# Editing a nanobody against Aquimarina mono-oxygenase ydhR

A methionine on a short helical turn, with a proline just before it, marks the site that this nanobody covers on its target, the mono-oxygenase ydhR from Aquimarina. None of these binders has been made or tested, and all structures and outcomes are computed.

Target: MQGERTIVHLKFQSTLTELELKKIVENRKEKVREIKGLFSFYCHYNDETKTLGATYIFENIDLARAYIGNFMINGLGPKYGIIPMTLKIDMAQIKKEFQF

Starting nanobody: QVQLQESGGGLVQAGGSLRLSCAASGSTSNVLAFGWYRQAPGKEREFVAGIFISGSTVYADSVKGRFTISRDNDTVYLQMNSLKPEDTAVYYCAANAITSGSLTVNEKYWGQGTQVTVSS

This is the structural model for those sequences.
Amino acid sequence: MQGERTIVHLKFQSTLTELELKKIVENRKEKVREIKGLFSFYCHYNDETKTLGATYIFENIDLARAYIGNFMINGLGPKYGIIPMTLKIDMAQIKKEFQF
Amino acid sequence: QVQLQESGGGLVQAGGSLRLSCAASGSTSNVLAFGWYRQAPGKEREFVAGIFISGSTVYADSVKGRFTISRDNDTVYLQMNSLKPEDTAVYYCAANAITSGSLTVNEKYWGQGTQVTVSS
């Protein structure tokens, strides 16, 4: 009922190939499992715009902020070859959820 | 509210070197990364090099080994060595920042550009 869970969308273009990025994501599988407050993690790629990204569902906004701040500020971004001006991060709290 | 001002452009012979500078001012504490882009006549603007606040760097394949991006506080540099006529372009400094009062990384700032011309 409380809309406190947080969706994070992260998108960017990269200097790396799709294969290189898949390897990096696969090597993080164990560490993604350990992310505090993470309910769901989706990797995605838009072939039309050559845009890669991830969607996270966190327990709350504070945990989402902590993870994303650490991801970007502590040097994890360069491992993905992120082209800086293409980077977008959006966060929103889930206010209503339907399951079918 | 970040202002970016480039300097150091000019005319240089092929094989030569040039160093571009970008002075950032304003609310620079919100910047997460700086970059250099370039645009040649009749072409789209393309990425050249980027530097994150962590010190990590990213380069376009066309400039790897020849160009070096670096940062000293709010001044960003692009050292360009072994210049080719194909490097002729207007070079732009750019910054990507956190939106003030927001949870997003979506603020983008551009300088006015500096011309680099490489003659054969």
């Amino acid at each position: 009922m409380q809309g406190e869970r947080t969706i994070v969308h992260l998108k960017f273009q990269s200097t790396l190939t799709e294969l290189e990025l898949k390897k990096i994501v696969e090597n993080r599988k164990e560490k993604v499992r350990e992310i505090k407050g993470l309910f769901s993690f989706y990797c995605h790629y838009n072939d039309e715009t050559k845009t890669l990204g991830a969607t996270y569902i966190f327990e709350n906004i504070d945990l989402a902020r902590a993870y994303i701040g650490n991801f970007m500020i502590n040097g994890l971004g360069p491992k993905y070859g992120i082209i800086p001006m293409t980077l977008k991060i959006d966060m929103a709290q889930i206010k209503k959820e339907f399951q079918f | 509210q970040v202002q970016l001002q480039e300097s150091g452009g000019g005319l240089v012979q092929a094989g030569g070197s040039l160093r571009l500078s970008c002075a950032a001012s304003g609310s620079t504490s919100n910047v997460l990364a700086f970059g250099w882009y370039r645009q040649a006549p009749g072409k789209e603007r393309e990425f050249v090099a980027g530097i994150f606040i962590s010190g990590s760097t990213v380069y376009a394949d066309s400039v790897k080994g020849r160009f070096t991006i670096s940062r000293d506080n709010d001044t960003v540099y692009l050292q360009m060595n072994s210049l080719k006529p194909e490097d002729t372009a207007v070079y732009y400094c750019a910054a990507n920042a956190i939106t003030s009062g927001s949870l997003t990384v979506n603020e983008k700032y551009w300088g006015q550009g500096t011309q680099v011309t490489v003659s054969s």

Numbering runs sequentially along each chain and follows no antibody scheme. At the start, binder Y37, A94, K108 and W110 surround target M85, while binder A33, F47, F52 and N96 meet target P84. Binder V105, in CDR3, pairs its backbone with that of target strand residue I89.

## Round 1: V58L + N96S

The binder with V58L + N96S is predicted to underperform the starting design. In CDR2, L58 touches target T15 and G81, just as valine does. In CDR3, S96 trades packing against target P84 for a hydrogen bond to its backbone and contact with M85. These contacts do not explain the loss, and both edits are dropped.

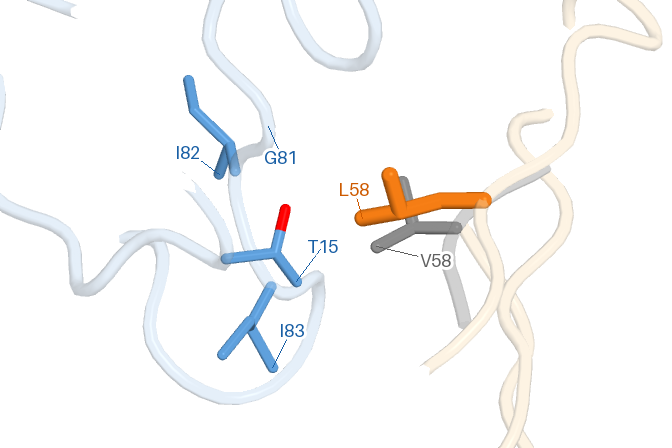
V58L beside target T15 and G81, with the old side chain gray, the new one orange and target residues blue. Each close-up shows one of several predicted models, with close polar atoms joined by dashes; the text follows the consensus of the predictions, so the two can differ.

## Round 2: L103K + Y109L

The binder bearing L103K + Y109L is expected to stick far worse than the starting design, and the complex cannot be placed reliably. Binder L103 in CDR3 normally rests against target R65 and M91, whereas binder Y109 only grazes target M85. A lysine beside that arginine may be repelled, though either edit could be responsible.

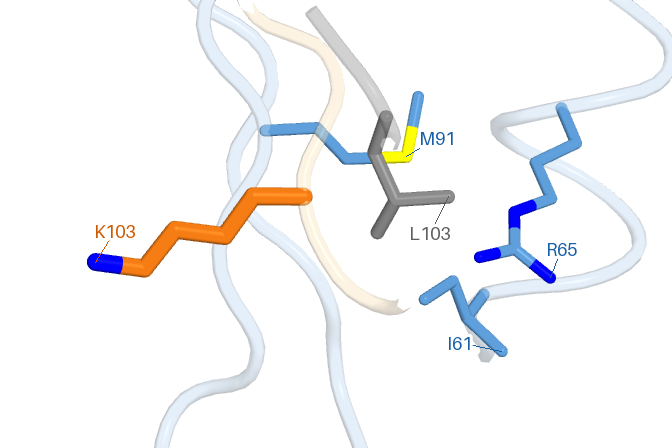
L103K near target I61, R65 and M91.

## Round 3: F34Y + S56L + V58L

Compared with the starting design, the binder carrying F34Y + S56L + V58L shows a loss of predicted affinity. Binder position 34 stays marginal, and position 58 keeps its partners. L56 reaches target G75 as well as P78, but binder F52 loses target I82, suggesting that the larger CDR2 side chains disturb their neighbour.

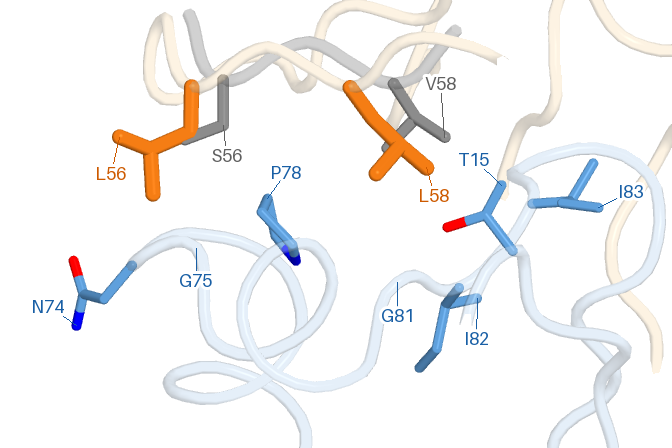
S56L and V58L near target T15, G75, P78 and G81.

## Round 4: G50I + Y59G

Binding is modelled for G50I + Y59G, which hurts it severely and leaves no dependable arrangement of the complex. The original CDR2 residues only brush target P84 and T15, respectively. Isoleucine may not fit where glycine sits, or removing the tyrosine may loosen CDR2.

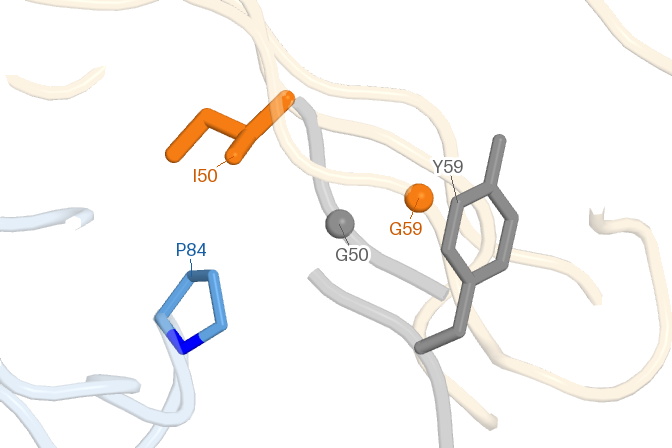
G50I and Y59G, shown with target P84.

## Round 5: V58W + A94V

The binder with V58W + A94V is predicted to fall short of the starting design. W58 keeps target T15 and exchanges G81 for I83 and P84, while V94 stays on target M85. The binder shifts, perhaps to accommodate the tryptophan. Its N106 gains a hydrogen bond to target I89, but target M85 loses its hydrogen bond from binder Y37 and its packing with W110.

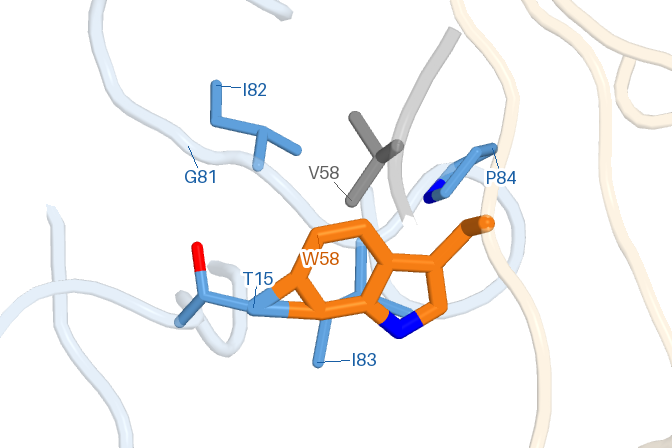
V58W beside target T15, I83 and P84.

## Round 6: F52R + Y59D

The binder bearing F52R + Y59D is expected to hold the target far worse than the starting design, which remains the best design so far. No trustworthy complex emerges. Binder F52 normally lies against target I82 and P84, a nonpolar patch that probably suits arginine poorly, although losing Y59 may also contribute.

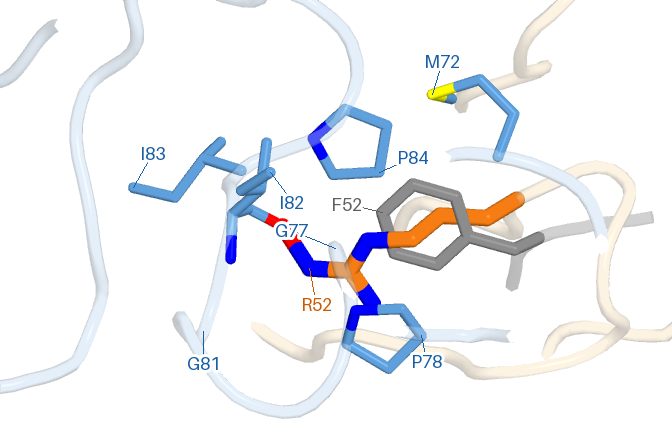
F52R near target I82 and P84.

## Round 7: V58I + K108V

Relative to the starting design, the binder carrying V58I + K108V gains predicted affinity, and both edits are carried forward. I58 adds target P84 to T15 and G81. V108 gives up lysine's hydrogen bond but still contacts target M85. CDR3 also rearranges: binder N106 bonds to the backbone of target L87 and I89, while V105 loses its backbone pairing. Compact, branched side chains plausibly suit this nonpolar surface, but the two edits cannot be credited separately.

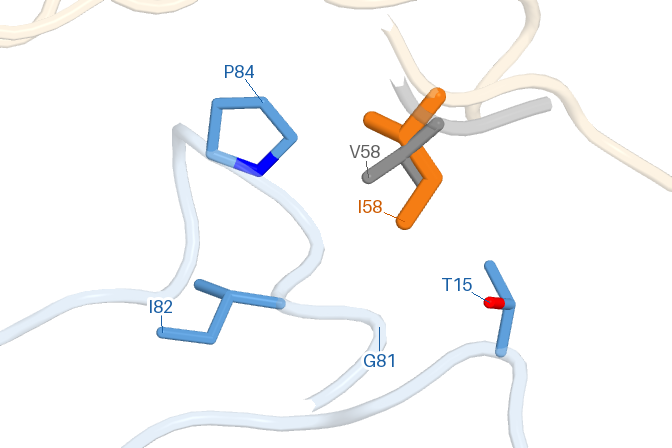
V58I beside target T15, G81 and P84.

## Round 8: N96W + S102R + N106Y

Modelled binding suffers greatly with N96W + S102R + N106Y, and the binder finds no reliable placement. In the best design so far, binder N96 hydrogen-bonds to the target backbone at P84 and L87, and N106 does so at L87 and I89. Bulky aromatics probably cannot reproduce these bonds. S102R also puts a positive charge near target R65.

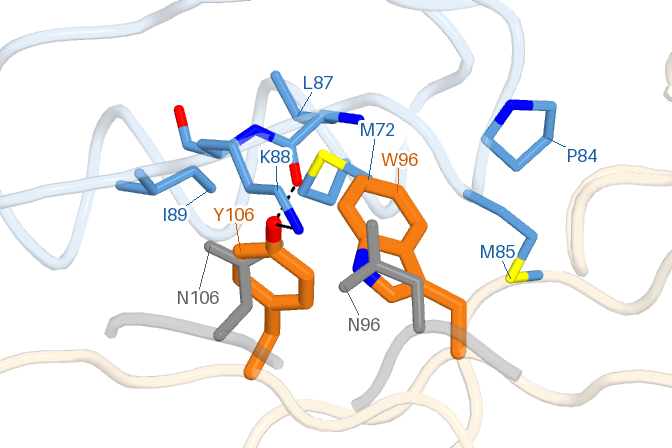
N96W and N106Y near target P84, M85, L87 and I89.

## Round 9: T57Y + N96F + V108Y

The binder with T57Y + N96F + V108Y is predicted to trail the best design so far by a wide margin, with no convincing complex. Binder T57 is peripheral, but N96 and V108 both touch target M85. Two rings there may crowd the methionine, and phenylalanine cannot make asparagine's side-chain hydrogen bonds.

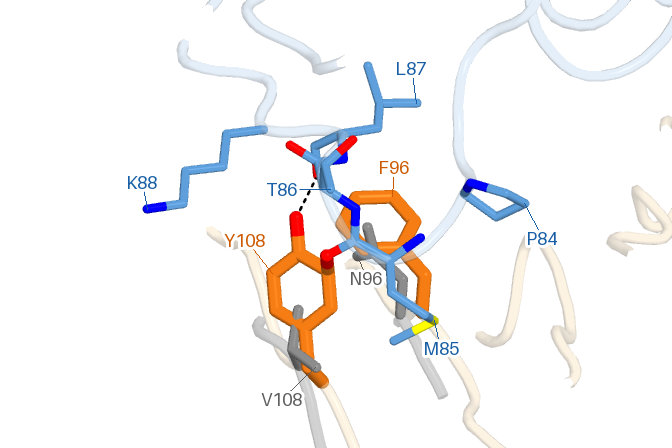
N96F and V108Y around target P84, M85 and L87.

## Round 10: N96R + V105A + V108Q

The binder bearing N96R + V105A + V108Q is expected to stick worse than the best design so far. R96 still bonds to the target backbone, A105 pairs with target I89, and Q108 stays on target M85. However, binder I58 loses target P84, and binder N106 loses its bond to target L87. These losses may outweigh the new contacts.

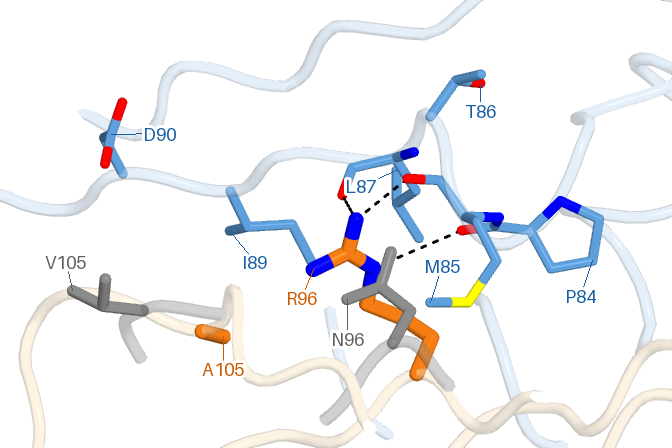
N96R and V105A beside target M85, L87 and I89.

## Round 11: F52H + A94L

Against the best design so far, the binder carrying F52H + A94L loses computed affinity. Binder F52 covers target G77, I82 and P84, whereas H52 leaves that patch and only skims M72 and I73. L94 still meets target M85, but binder N96 no longer packs there. Either the more polar ring or the larger leucine could account for the result.

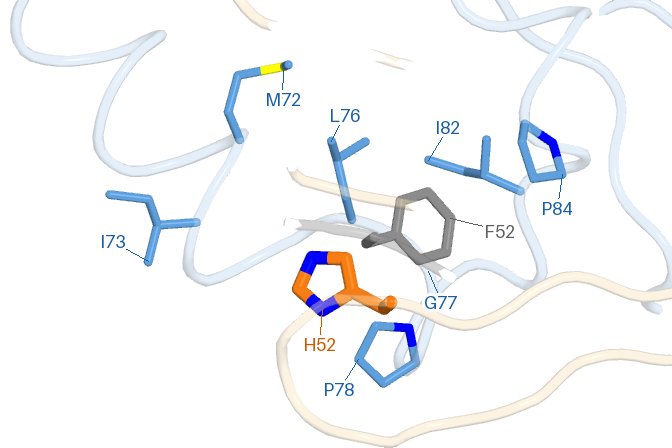
F52H near target M72, I73, I82 and P84.

## Round 12: F52K + Y59N

Binding is computed for F52K + Y59N, which weakens it sharply. K52 hydrogen-bonds to the backbone of target G75 in place of packing on the nonpolar patch, and binder S56 loses target P78. The polar bond seems a poor exchange for ring packing, although Y59 again changes at the same time.

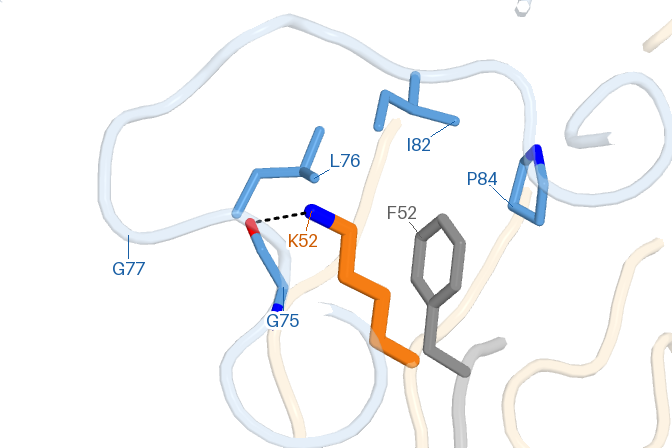
F52K near target G75, I82 and P84.

## Round 13: A33G + N106Q

The binder with A33G + N106Q is predicted to fall far behind the best design so far. Q106 preserves the hydrogen bonds to target L87 and I89. In CDR1, G33 hardly reaches target P84, and binder F47 and I58 lose that proline too. Weaker packing around the proline is the likelier cause, though it is not isolated.

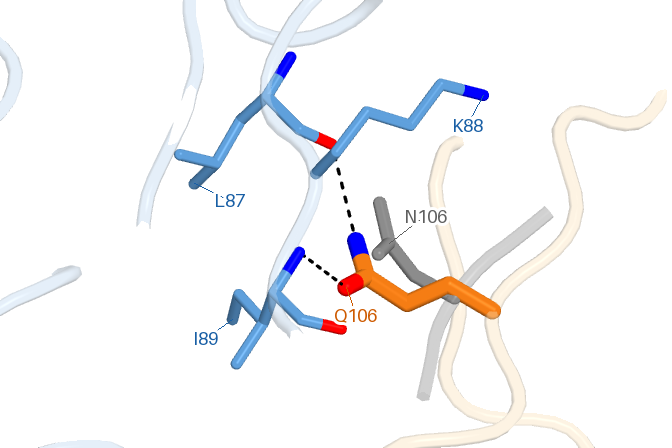
N106Q beside target L87, K88 and I89.

## Round 14: F52W + L103M

The binder bearing F52W + L103M is expected to stick better than the best design so far, and it replaces that design. W52 retains target G77, I82 and P84 and extends to P78 and L87. M103 makes only light contact where leucine rests on target I61 and M91. The broader ring is therefore the more plausible source of the gain, though neither edit appears alone.

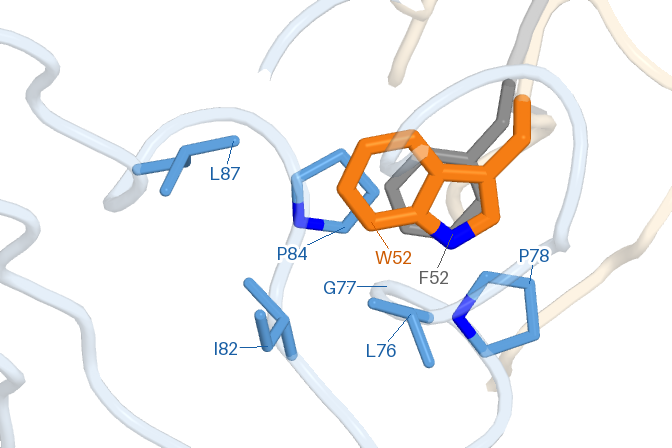
F52W against target G77, P78, I82, P84 and L87.

## Round 15: I58E + A95Q + M103R

Compared with the best design so far, the binder carrying I58E + A95Q + M103R shows lower predicted affinity. E58 hydrogen-bonds to target T15 but gives up P84. Q95 remains at the edge of the interface, and R103 lies against target R65. Lost proline packing and neighbouring like charges may both count against it.

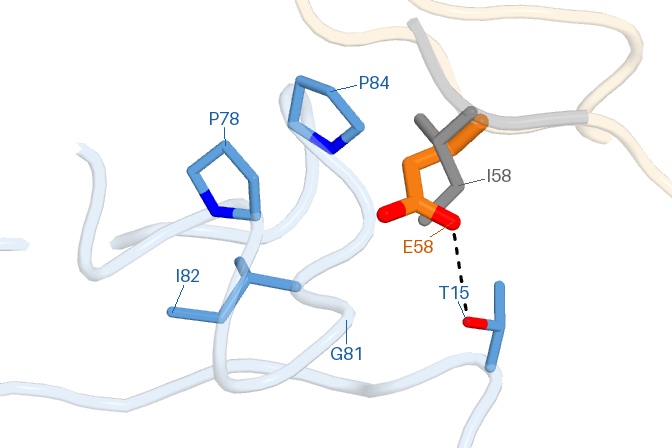
I58E beside target T15, G81 and P84.

## Round 16: L32F + G35A + S54D

Binding is modelled for L32F + G35A + S54D, which helps it, and the edits are kept. In CDR1, F32 adds target L87 to M72, and the new methyl of A35 meets target M85. D54 only brushes target G75 and P78. Binder M103 and V105 gain backbone pairing with target M91 and I89, while binder T104 lets go of M91. Better filling of nonpolar gaps may explain the gain.

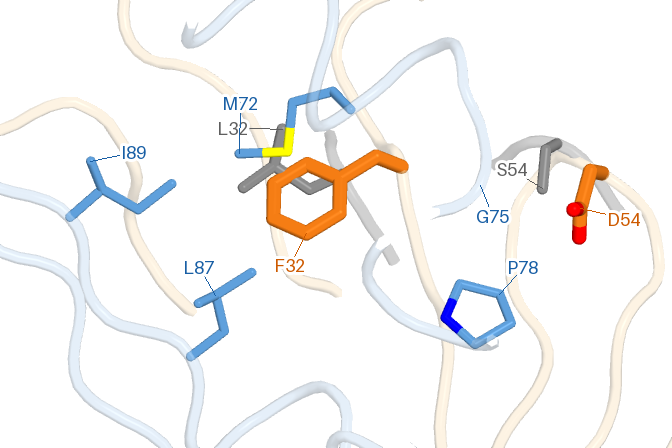
L32F and S54D near target M72, G75, P78 and L87.

## The resulting design

The best design overall carries L32F + G35A + F52W + S54D + V58I + L103M + K108V. It is predicted to bind far better than the start, through a confidently modelled interface.

Final nanobody: QVQLQESGGGLVQAGGSLRLSCAASGSTSNVFAFAWYRQAPGKEREFVAGIWIDGSTIYADSVKGRFTISRDNDTVYLQMNSLKPEDTAVYYCAANAITSGSMTVNEVYWGQGTQVTVSS

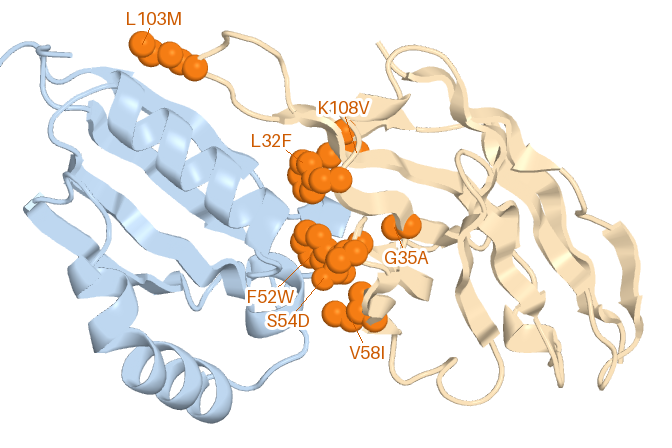
The final complex, with the target pale blue, the binder pale orange and side chains that differ from the start as orange spheres.

## What this target wants

The predictions favor a snug, nonpolar enclosure of target P84 and M85. Binder A33, F47, a large aromatic at 52 and isoleucine at 58 cover the proline. Binder Y37 and the compact A35, A94 and V108 surround the methionine, while F32 bridges target M72 and L87.

They also favor hydrogen bonds to the target's exposed backbone. Binder asparagines at 96 and 106 supply these from their side chains, and the hydrophobic residues at 103 and 105 pair their backbones with target M91 and I89.

Because every edit comes with others, the cautions are inferences. In the binder, the predictions argue against polar or charged residues at 52, aromatics at 96 and positive charge at 103, beside target R65. They also discourage removing the methyl of A33 or replacing Y59, despite that tyrosine's slight contact with the target.